Fitting a nanobody to a Mangrovibacterium four helix bundle

The surface this nanobody covers is mostly helical, a patch of methionine, tryptophan and leucine side chains bordered by acidic ones. It belongs to a four helix bundle protein from Mangrovibacterium. Every structure and binding effect here is computed, not measured.

The target sequence is: MTTPDQINFRNEMKIRLRTFVLDLLKMTEQIPYSQESKTLKAQLIRSGSSVYANYRAACRARSRNEFFAKLSIVVEEADETEMWLDLLILSEISNNDQTKRLHNESLEILKIMATARKNSN

The starting nanobody is: QVQLVESGGGLVQAGGSLRLSCAASGSTSGIINMGWYRQAPGKQRDFLAVIVNDDLALYADSVKGRFTISRDNAKNTAYLQMNSLKVEDTAVYYCAARVRRSSRRIYWGQGTQVTVSS

The two are predicted to dock like this:
């Protein structure tokens, strides 16, 4: 059962995730081309956009069990998104302040989604 | 549960080579990547290399060209070939594995000492 506070939280989270995806696109556009950077960019954008898309799907769940299952996908994609940002920084392919800010945001998103999943169980 | 065991460390002269191995056991099917880090006394643990899906290798700039990471999936083992070793490479070398759908997310080995003498 979704309360007014939960609806407000979910709407704010959808905006936050959309902004995150747009910022990922903007950041990755600045990375010089290489075989490694091409792969990292593609994987990061796939996983990051998947967080947003699957969160929207989770918000349409019709039961607590369905919400938990869909949110588990969001957690997995958020975890993978954090990994790709971490690897960009560690490999020094993109380790500027913008990339570090997005990495920190990915960690916050992961924590939020993991907590939401735990509370829906 | 994933256990990682490093081997191949030891004493080597500057300019020499060593090959480190990291054997993974337990629930290894969820391993996404394997990598190597090192920690010299009094310093932070530093990233060296990672191999993702056994075909994408990424390196810290400090070791690029000298170190090569590879993985044998049949043996669940990652390797770090270290060439042109310098005294500055002296450290404890740690293997790490990132695991999908694990509460711990990252597993670490206990480390293997590499000492490079001049």
């Amino acid at each position: 059962m979704t309360t007014p506070d939960q609806i407000n939280f979910r709407n704010e989270m959808k905006i936050r995730l959309r902004t995150f995806v747009l910022d990922l696109l903007k950041m990755t556009e600045q990375i010089p081309y290489s075989q490694e950077s091409k792969t990292l960019k593609a994987q990061l954008i796939r996983s990051g956009s998947s967080v947003y898309a699957n969160y929207r799907a989770a918000c349409r769940a019709r039961s607590r069990n369905e919400f938990f299952a869909k949110l588990s996908i969001v957690v997995e994609e958020a975890d993978e998104t954090e990994m790709w940002l971490d690897l960009l920084i560690l490999s020094e392919i993109s380790n500027n302040d913008q990339t570090k800010r997005l990495h920190n945001e990915s960690l916050e998103i992961l924590k939020i989604m993991a907590t939401a999943r735990k509370n829906s169980n | 549960q994933v256990q990682l065991v490093e081997s191949g460390g030891g004493l080597v002269q500057a300019g020499g080579s060593l090959r480190l191995s990291c054997a993974a056991s337990g629930s290894t099917s969820g391993i996404i990547n394997m990598g190597w880090y090192r920690q010299a006394p009094g310093k932070q643990r530093d990233f060296l290399a990672v191999i993702v899906n056994d075909d994408l290798a990424l390196y810290a700039d400090s070791v690029k060209g000298r170190f090569t990471i590879s993985r044998d999936n049949a043996k669940n083992t990652a390797y770090l070939q270290m060439n042109s070793l310098k005294v500055e490479d002296t450290a404890v070398y740690y293997c790490a594995a990132r695991v999908r759908r694990s509460s711990r997310r990252i597993y670490w080995g206990q480390g293997t000492q590499v000492t490079v003498s001049s």

Numbering is sequential along each chain, with no antibody scheme. Mutations are always in the binder, and the residues they contact are the target's. Each variant is built on and compared with the template, the best design so far.

What happens with V50S+L56Y in CDR2, where V50 rests on the target's L87 and L56 on E36, T39 and L40? Computed binding goes down sharply. No reliable pose emerges, perhaps because serine gives up nonpolar contact or tyrosine is too bulky.

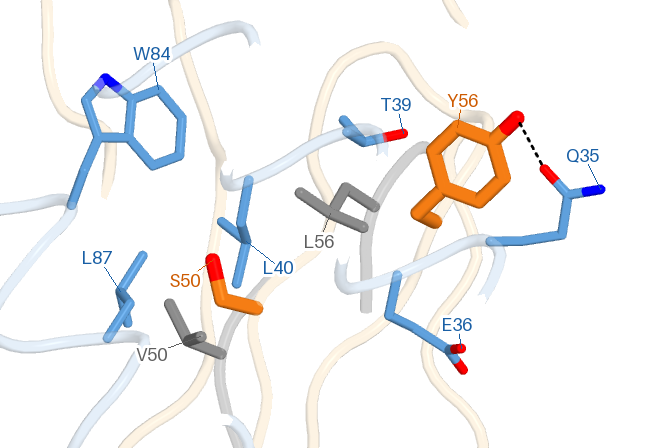
V50S+L56Y near target T39, L40 and L87, with old side chains gray, new ones orange and target residues blue. These views use one predicted model apiece and draw its polar contacts as dashes; only those that persist from model to model count as bonds in the text.

How does R101L fare in CDR3, replacing an arginine that lies against E76 and forms a salt bridge with it? Predicted binding is essentially unchanged, and the template stays. Leucine touches V75, E76 and D79, with a backbone hydrogen bond to D79, which may offset the lost bridge.

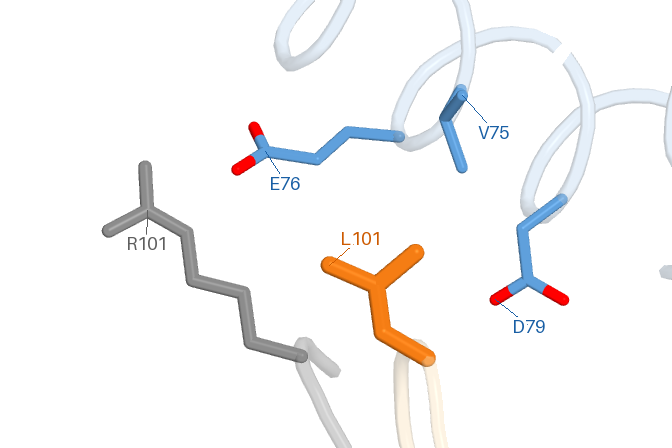
R101L beside target V75, E76 and D79.

What about V52T+R101L, which also changes the valine lying on W84? This variant scores above the template and replaces it. T52 stays on W84, L101 repeats its new contacts, and the binder's L58 reaches S91. Since R101L alone is neutral, threonine seems to make the difference, though the contacts do not show why.

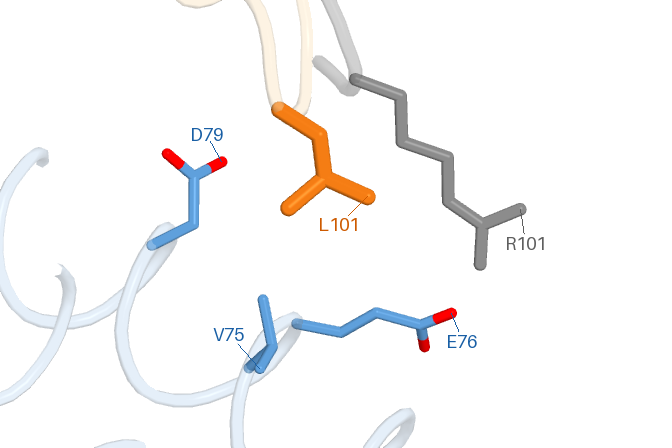
R101L with target V75, E76 and D79, the old binder overlaid on the new pose.

Does I32L+T52Y suit the patch where CDR1's I32 meets M83 and T52 meets W84? Predicted binding is greatly reduced. L32 keeps M83 and Y52 touches both M83 and W84, so the contacts offer no clear explanation.

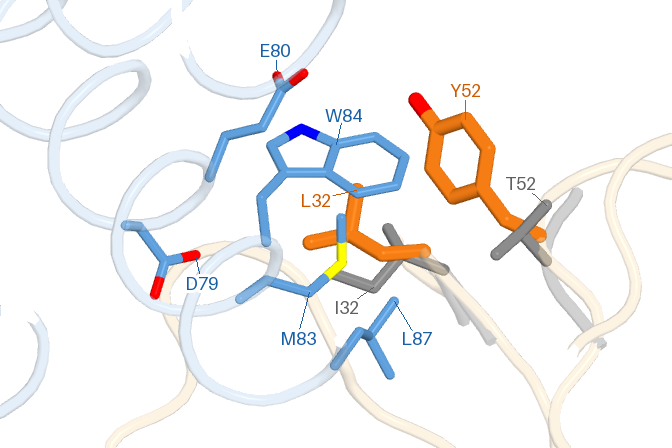
I32L+T52Y near target M83 and W84.

What follows from R100Y+R105A, when R100 only grazes D79 and R105 forms a salt bridge with E82? The variant scores far below the template and has no dependable pose. Removing two positive charges facing an acidic surface is a plausible cause.

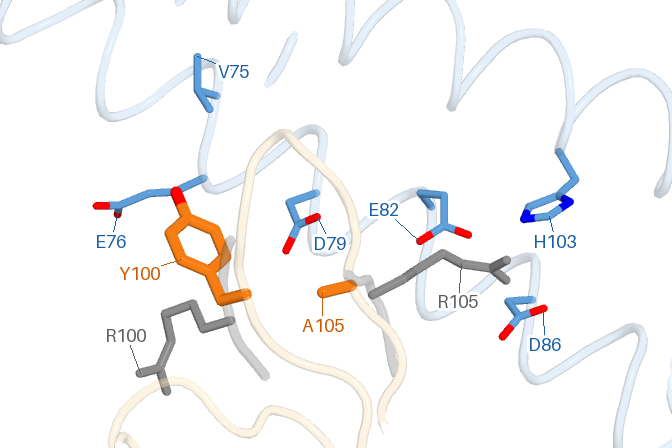
R100Y+R105A near target D79 and E82.

How does Y59Q+R98Y compare, given that Y59 skims S91 while R98 bridges to D79 and E82 and leans on M83? It underperforms badly in silico. Y98 hydrogen bonds to D79 and keeps M83, but a neutral ring cannot form salt bridges. That loss probably outweighs a new bridge from the binder's R100 to E80.

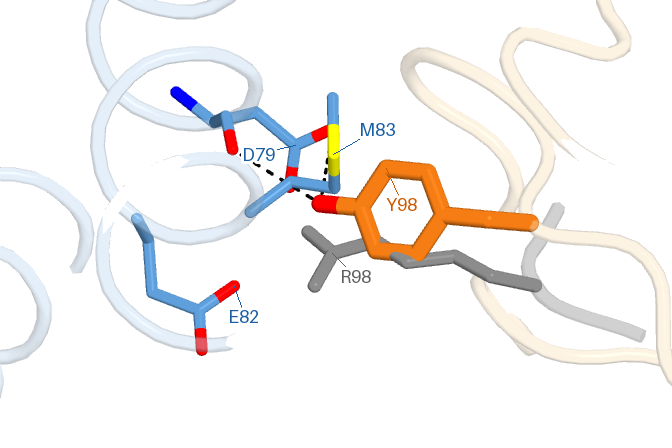
R98Y beside target D79, E82 and M83.

And I32K+R98N, which changes two residues lying on M83, one of them paired with D79 and E82? Computed binding falls steeply, leaving no trustworthy pose. Placing a charge against methionine and removing one from the acids could both contribute.

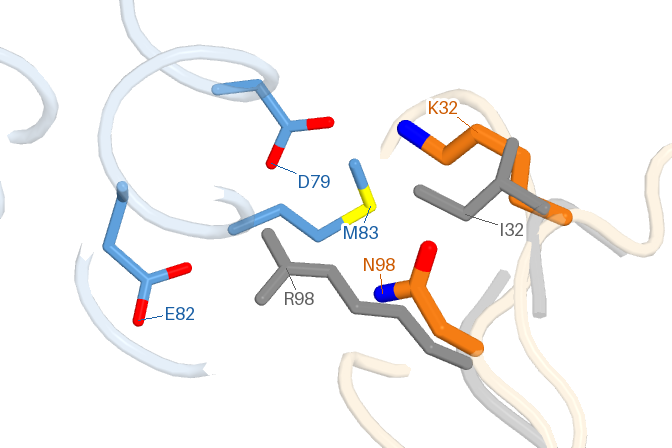
I32K+R98N overlaid on the earlier pose, near target D79, E82 and M83.

What does N33W+T52V do, enlarging a residue that brushes M83 and L87 and restoring valine against W84? It is inferior by the score. W33 settles on M83, while the binder's L101 loses its hydrogen bond to D79. The result fits a preference for threonine at 52, although tryptophan may share the blame.

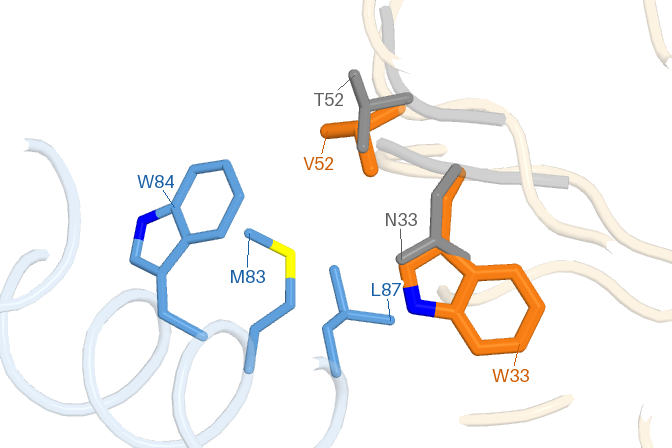
N33W+T52V near target M83, W84 and L87.

What comes of R104G, at a CDR3 arginine with no lasting target contact? Predicted binding is improved, and this becomes the template. G104 only grazes E82, but the binder's R98 trades its D79 bridge for one with D86 and leaves M83. Glycine's flexibility may let the loop settle differently.

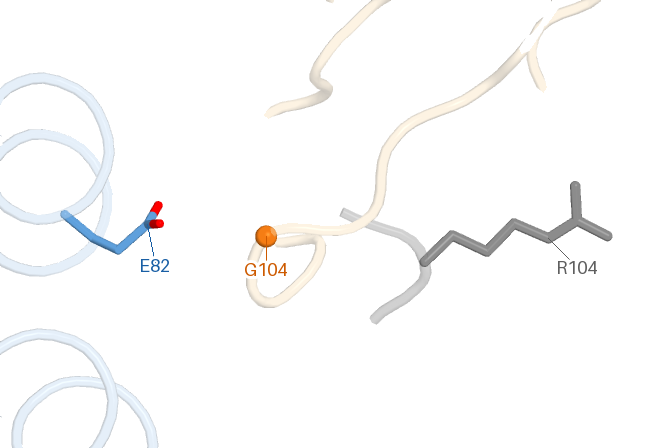
R104G near target E82, the old binder overlaid on the new pose.

How about T52D+G104K, with T52 on W84 and G104 just reaching E82? The variant scores far below the template, and its placement is uncertain. Aspartate is probably costly to bury against tryptophan, and lysine may undo the freedom glycine gives.

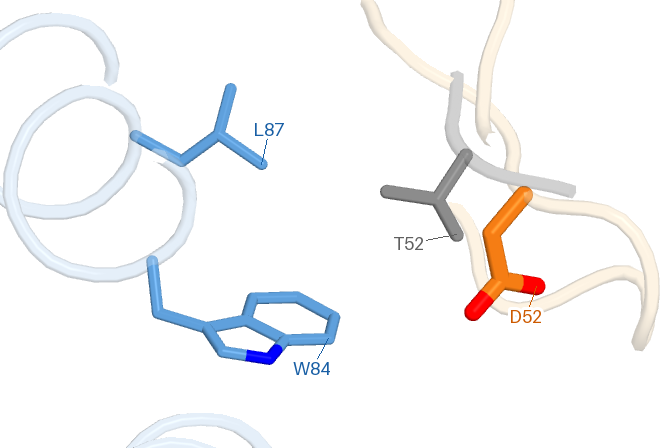
T52D beside target W84 and L87.

Does L56M matter, where leucine sits on T39 and L40? Computed binding goes down. Methionine keeps both contacts and adds W84, so more contact need not help. Its flexible chain may cost more to hold still.

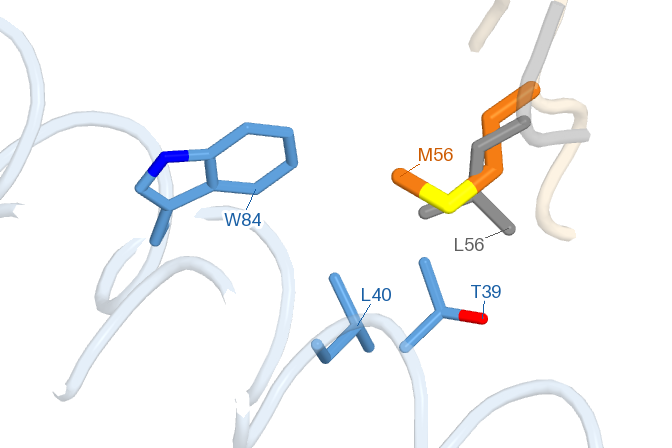
L56M with target T39, L40 and W84.

What is the effect of L58Q+Y59F, when L58 lies across E36, L40, L87 and S91, and Y59 skims S91? Predicted binding is heavily reduced, with no reliable pose. A polar amide between two target leucines is the likelier problem, though neither mutation is tested alone.

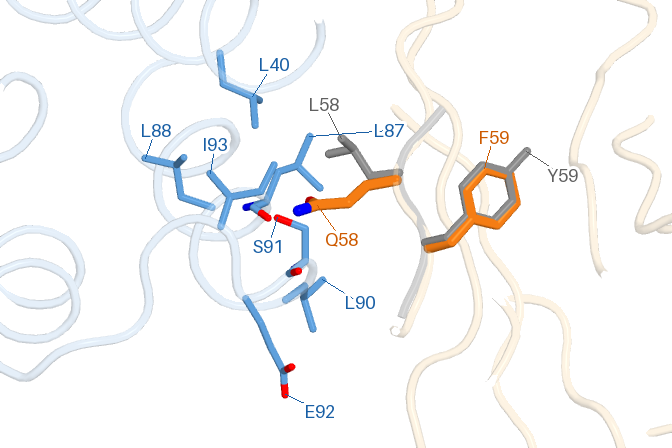
L58Q+Y59F overlaid on the earlier pose, near target L40, L87 and S91.

Where does Y59N+L101N land, altering that light S91 contact and the leucine resting on V75 and D79? It underperforms the template in silico. N59 still brushes S91, and N101 keeps the backbone hydrogen bond to D79 but loses the packing, which may explain the drop.

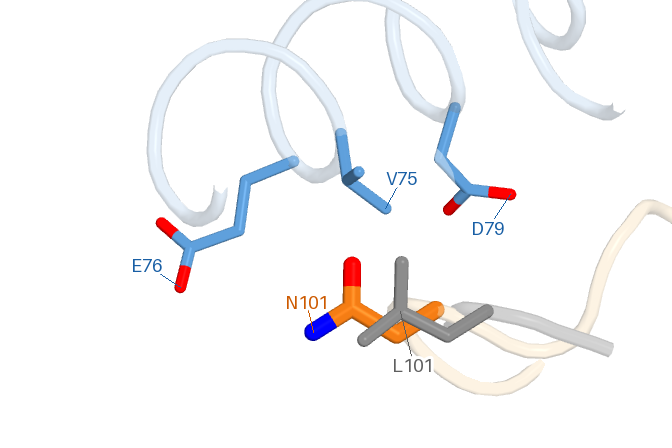
L101N beside target V75, E76 and D79.

What happens with I32F+R100Y, where I32 touches M83 and R100 hardly reaches D79? Computed binding goes up, and both mutations join the template. F32 spans M83, W84 and L87, and Y100 lies on M83. The binder's Y37, L56 and R98 also pick up L90, E36 and M83, respectively. Together the rings probably cover the nonpolar patch more fully.

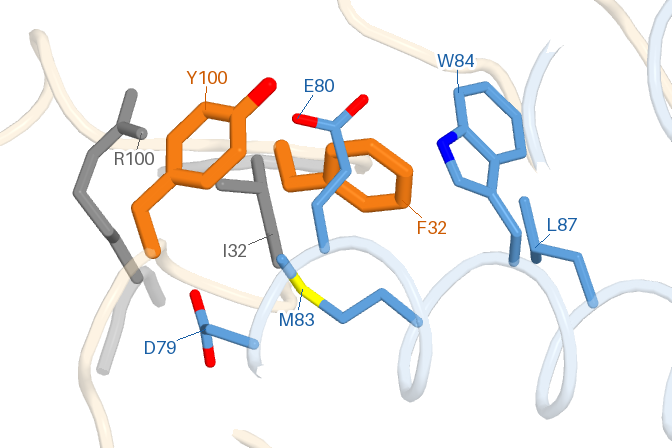
I32F+R100Y near target M83, W84 and L87.

How does N53D+R98K fare, when N53 has no steady partner and R98 bridges to E82 and D86 while touching M83? It is inferior by the score. Lysine keeps both bridges but loses M83, suggesting that arginine's shape counts too. D53 finds no partner, though its charge may be unwelcome near an acidic surface.

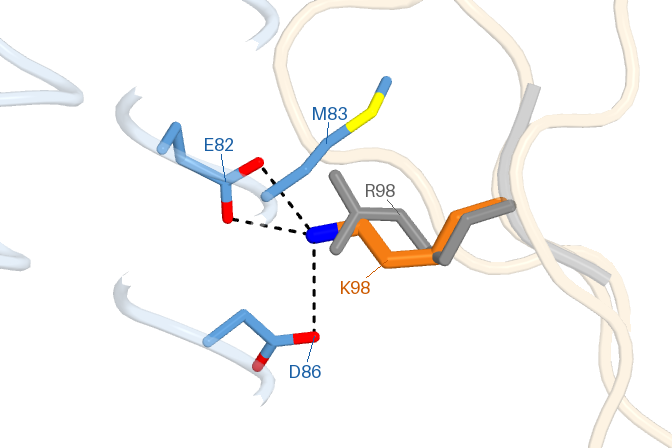
R98K beside target E82, M83 and D86.

And L56I+R98Y, which replaces the same arginine along with the leucine on E36, T39 and L40? Computed binding drops a long way, and no convincing pose remains. Losing the salt bridges is again a likely cause, and isoleucine's different branching may add to it.

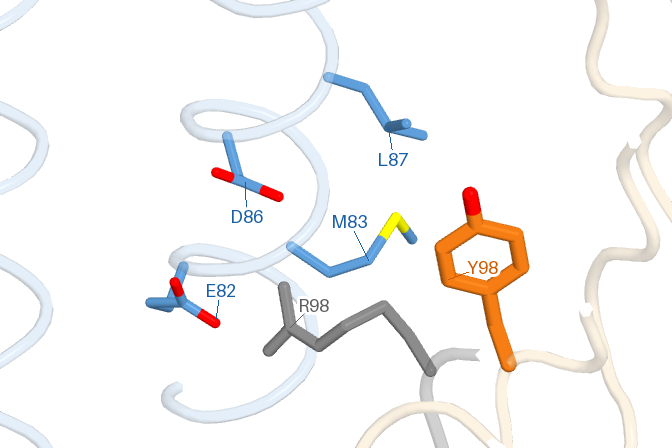
R98Y near target E82, M83 and D86.

What does L56N+Y100F do to that leucine's site and to the tyrosine on M83? The variant scores far below the template, without a settled pose. Phenylalanine preserves the ring, so suspicion falls more on the polar asparagine, though the missing hydroxyl could matter.

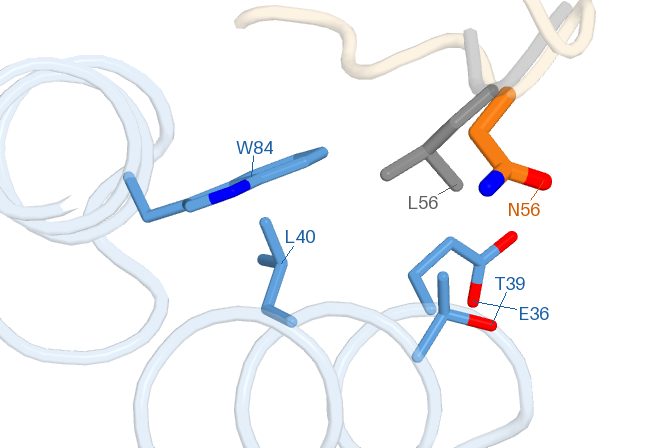
L56N overlaid on the earlier pose, near target E36, T39 and L40.

What about F32N+L56W, with F32 covering M83, W84 and L87, and L56 on E36, T39 and L40? Predicted binding is greatly reduced. N32 only grazes D79 and M83, W56 trades E36 for W84, and the binder's L58 and Y100 lose L87 and M83, respectively. Shrinking one side chain while enlarging another seems to unsettle the surrounding packing.

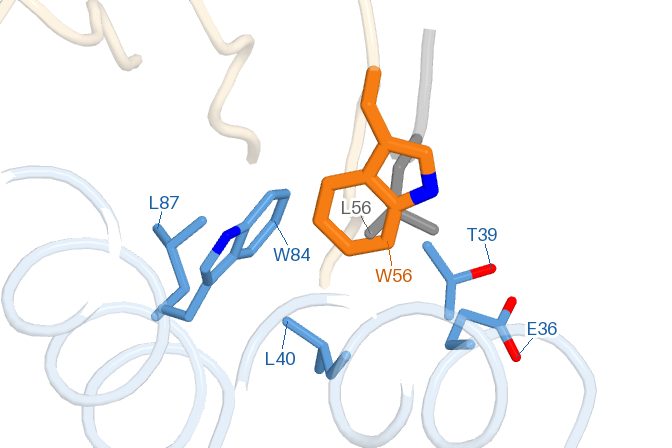
L56W with target T39, L40 and W84.

The best design carries I32F+V52T+R100Y+R101L+R104G. Its predicted binding is greatly improved over the start, and its interface is modelled with confidence.

Its sequence is: QVQLVESGGGLVQAGGSLRLSCAASGSTSGIFNMGWYRQAPGKQRDFLAVITNDDLALYADSVKGRFTISRDNAKNTAYLQMNSLKVEDTAVYYCAARVYLSSGRIYWGQGTQVTVSS

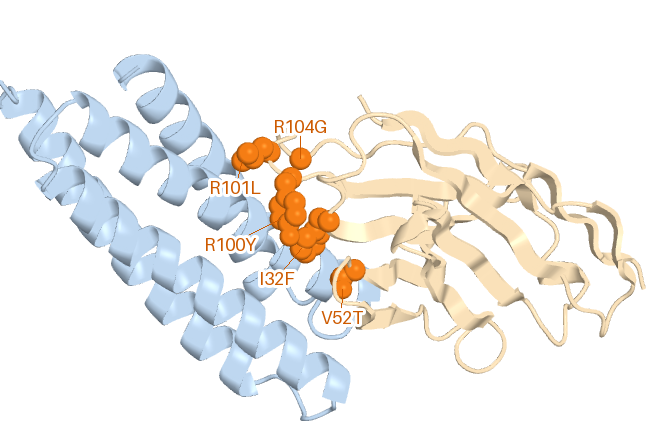
The final complex, with the target pale blue, the binder pale orange and side chains that differ from the start as orange spheres.

The predictions favor a binder that covers the target's M83, W84 and L87 with nonpolar surface. In the binder, that means aromatic rings at 32 and 100, which succeed as a pair, with a small threonine at 52 and valine retained at 50. Leucines at 56 and 58 cover the target's L40 and its neighbours, and framework Y37 and F47 rest on its L90. Along the acidic border, the predictions favor arginine at 98, which reaches the target's E82, D86 and M83 together. Leucine fits at 101, against the target's V75, E76 and D79, and glycine is preferred at 104 despite making little contact.

The changes to avoid are polar residues at binder positions 32, 56 and 58, a bulky or charged residue at 52, and replacement of R98 or L56, where even methionine lowers computed binding. Most of these warnings come from paired mutations, so the overall pattern is firmer than the case against any one residue.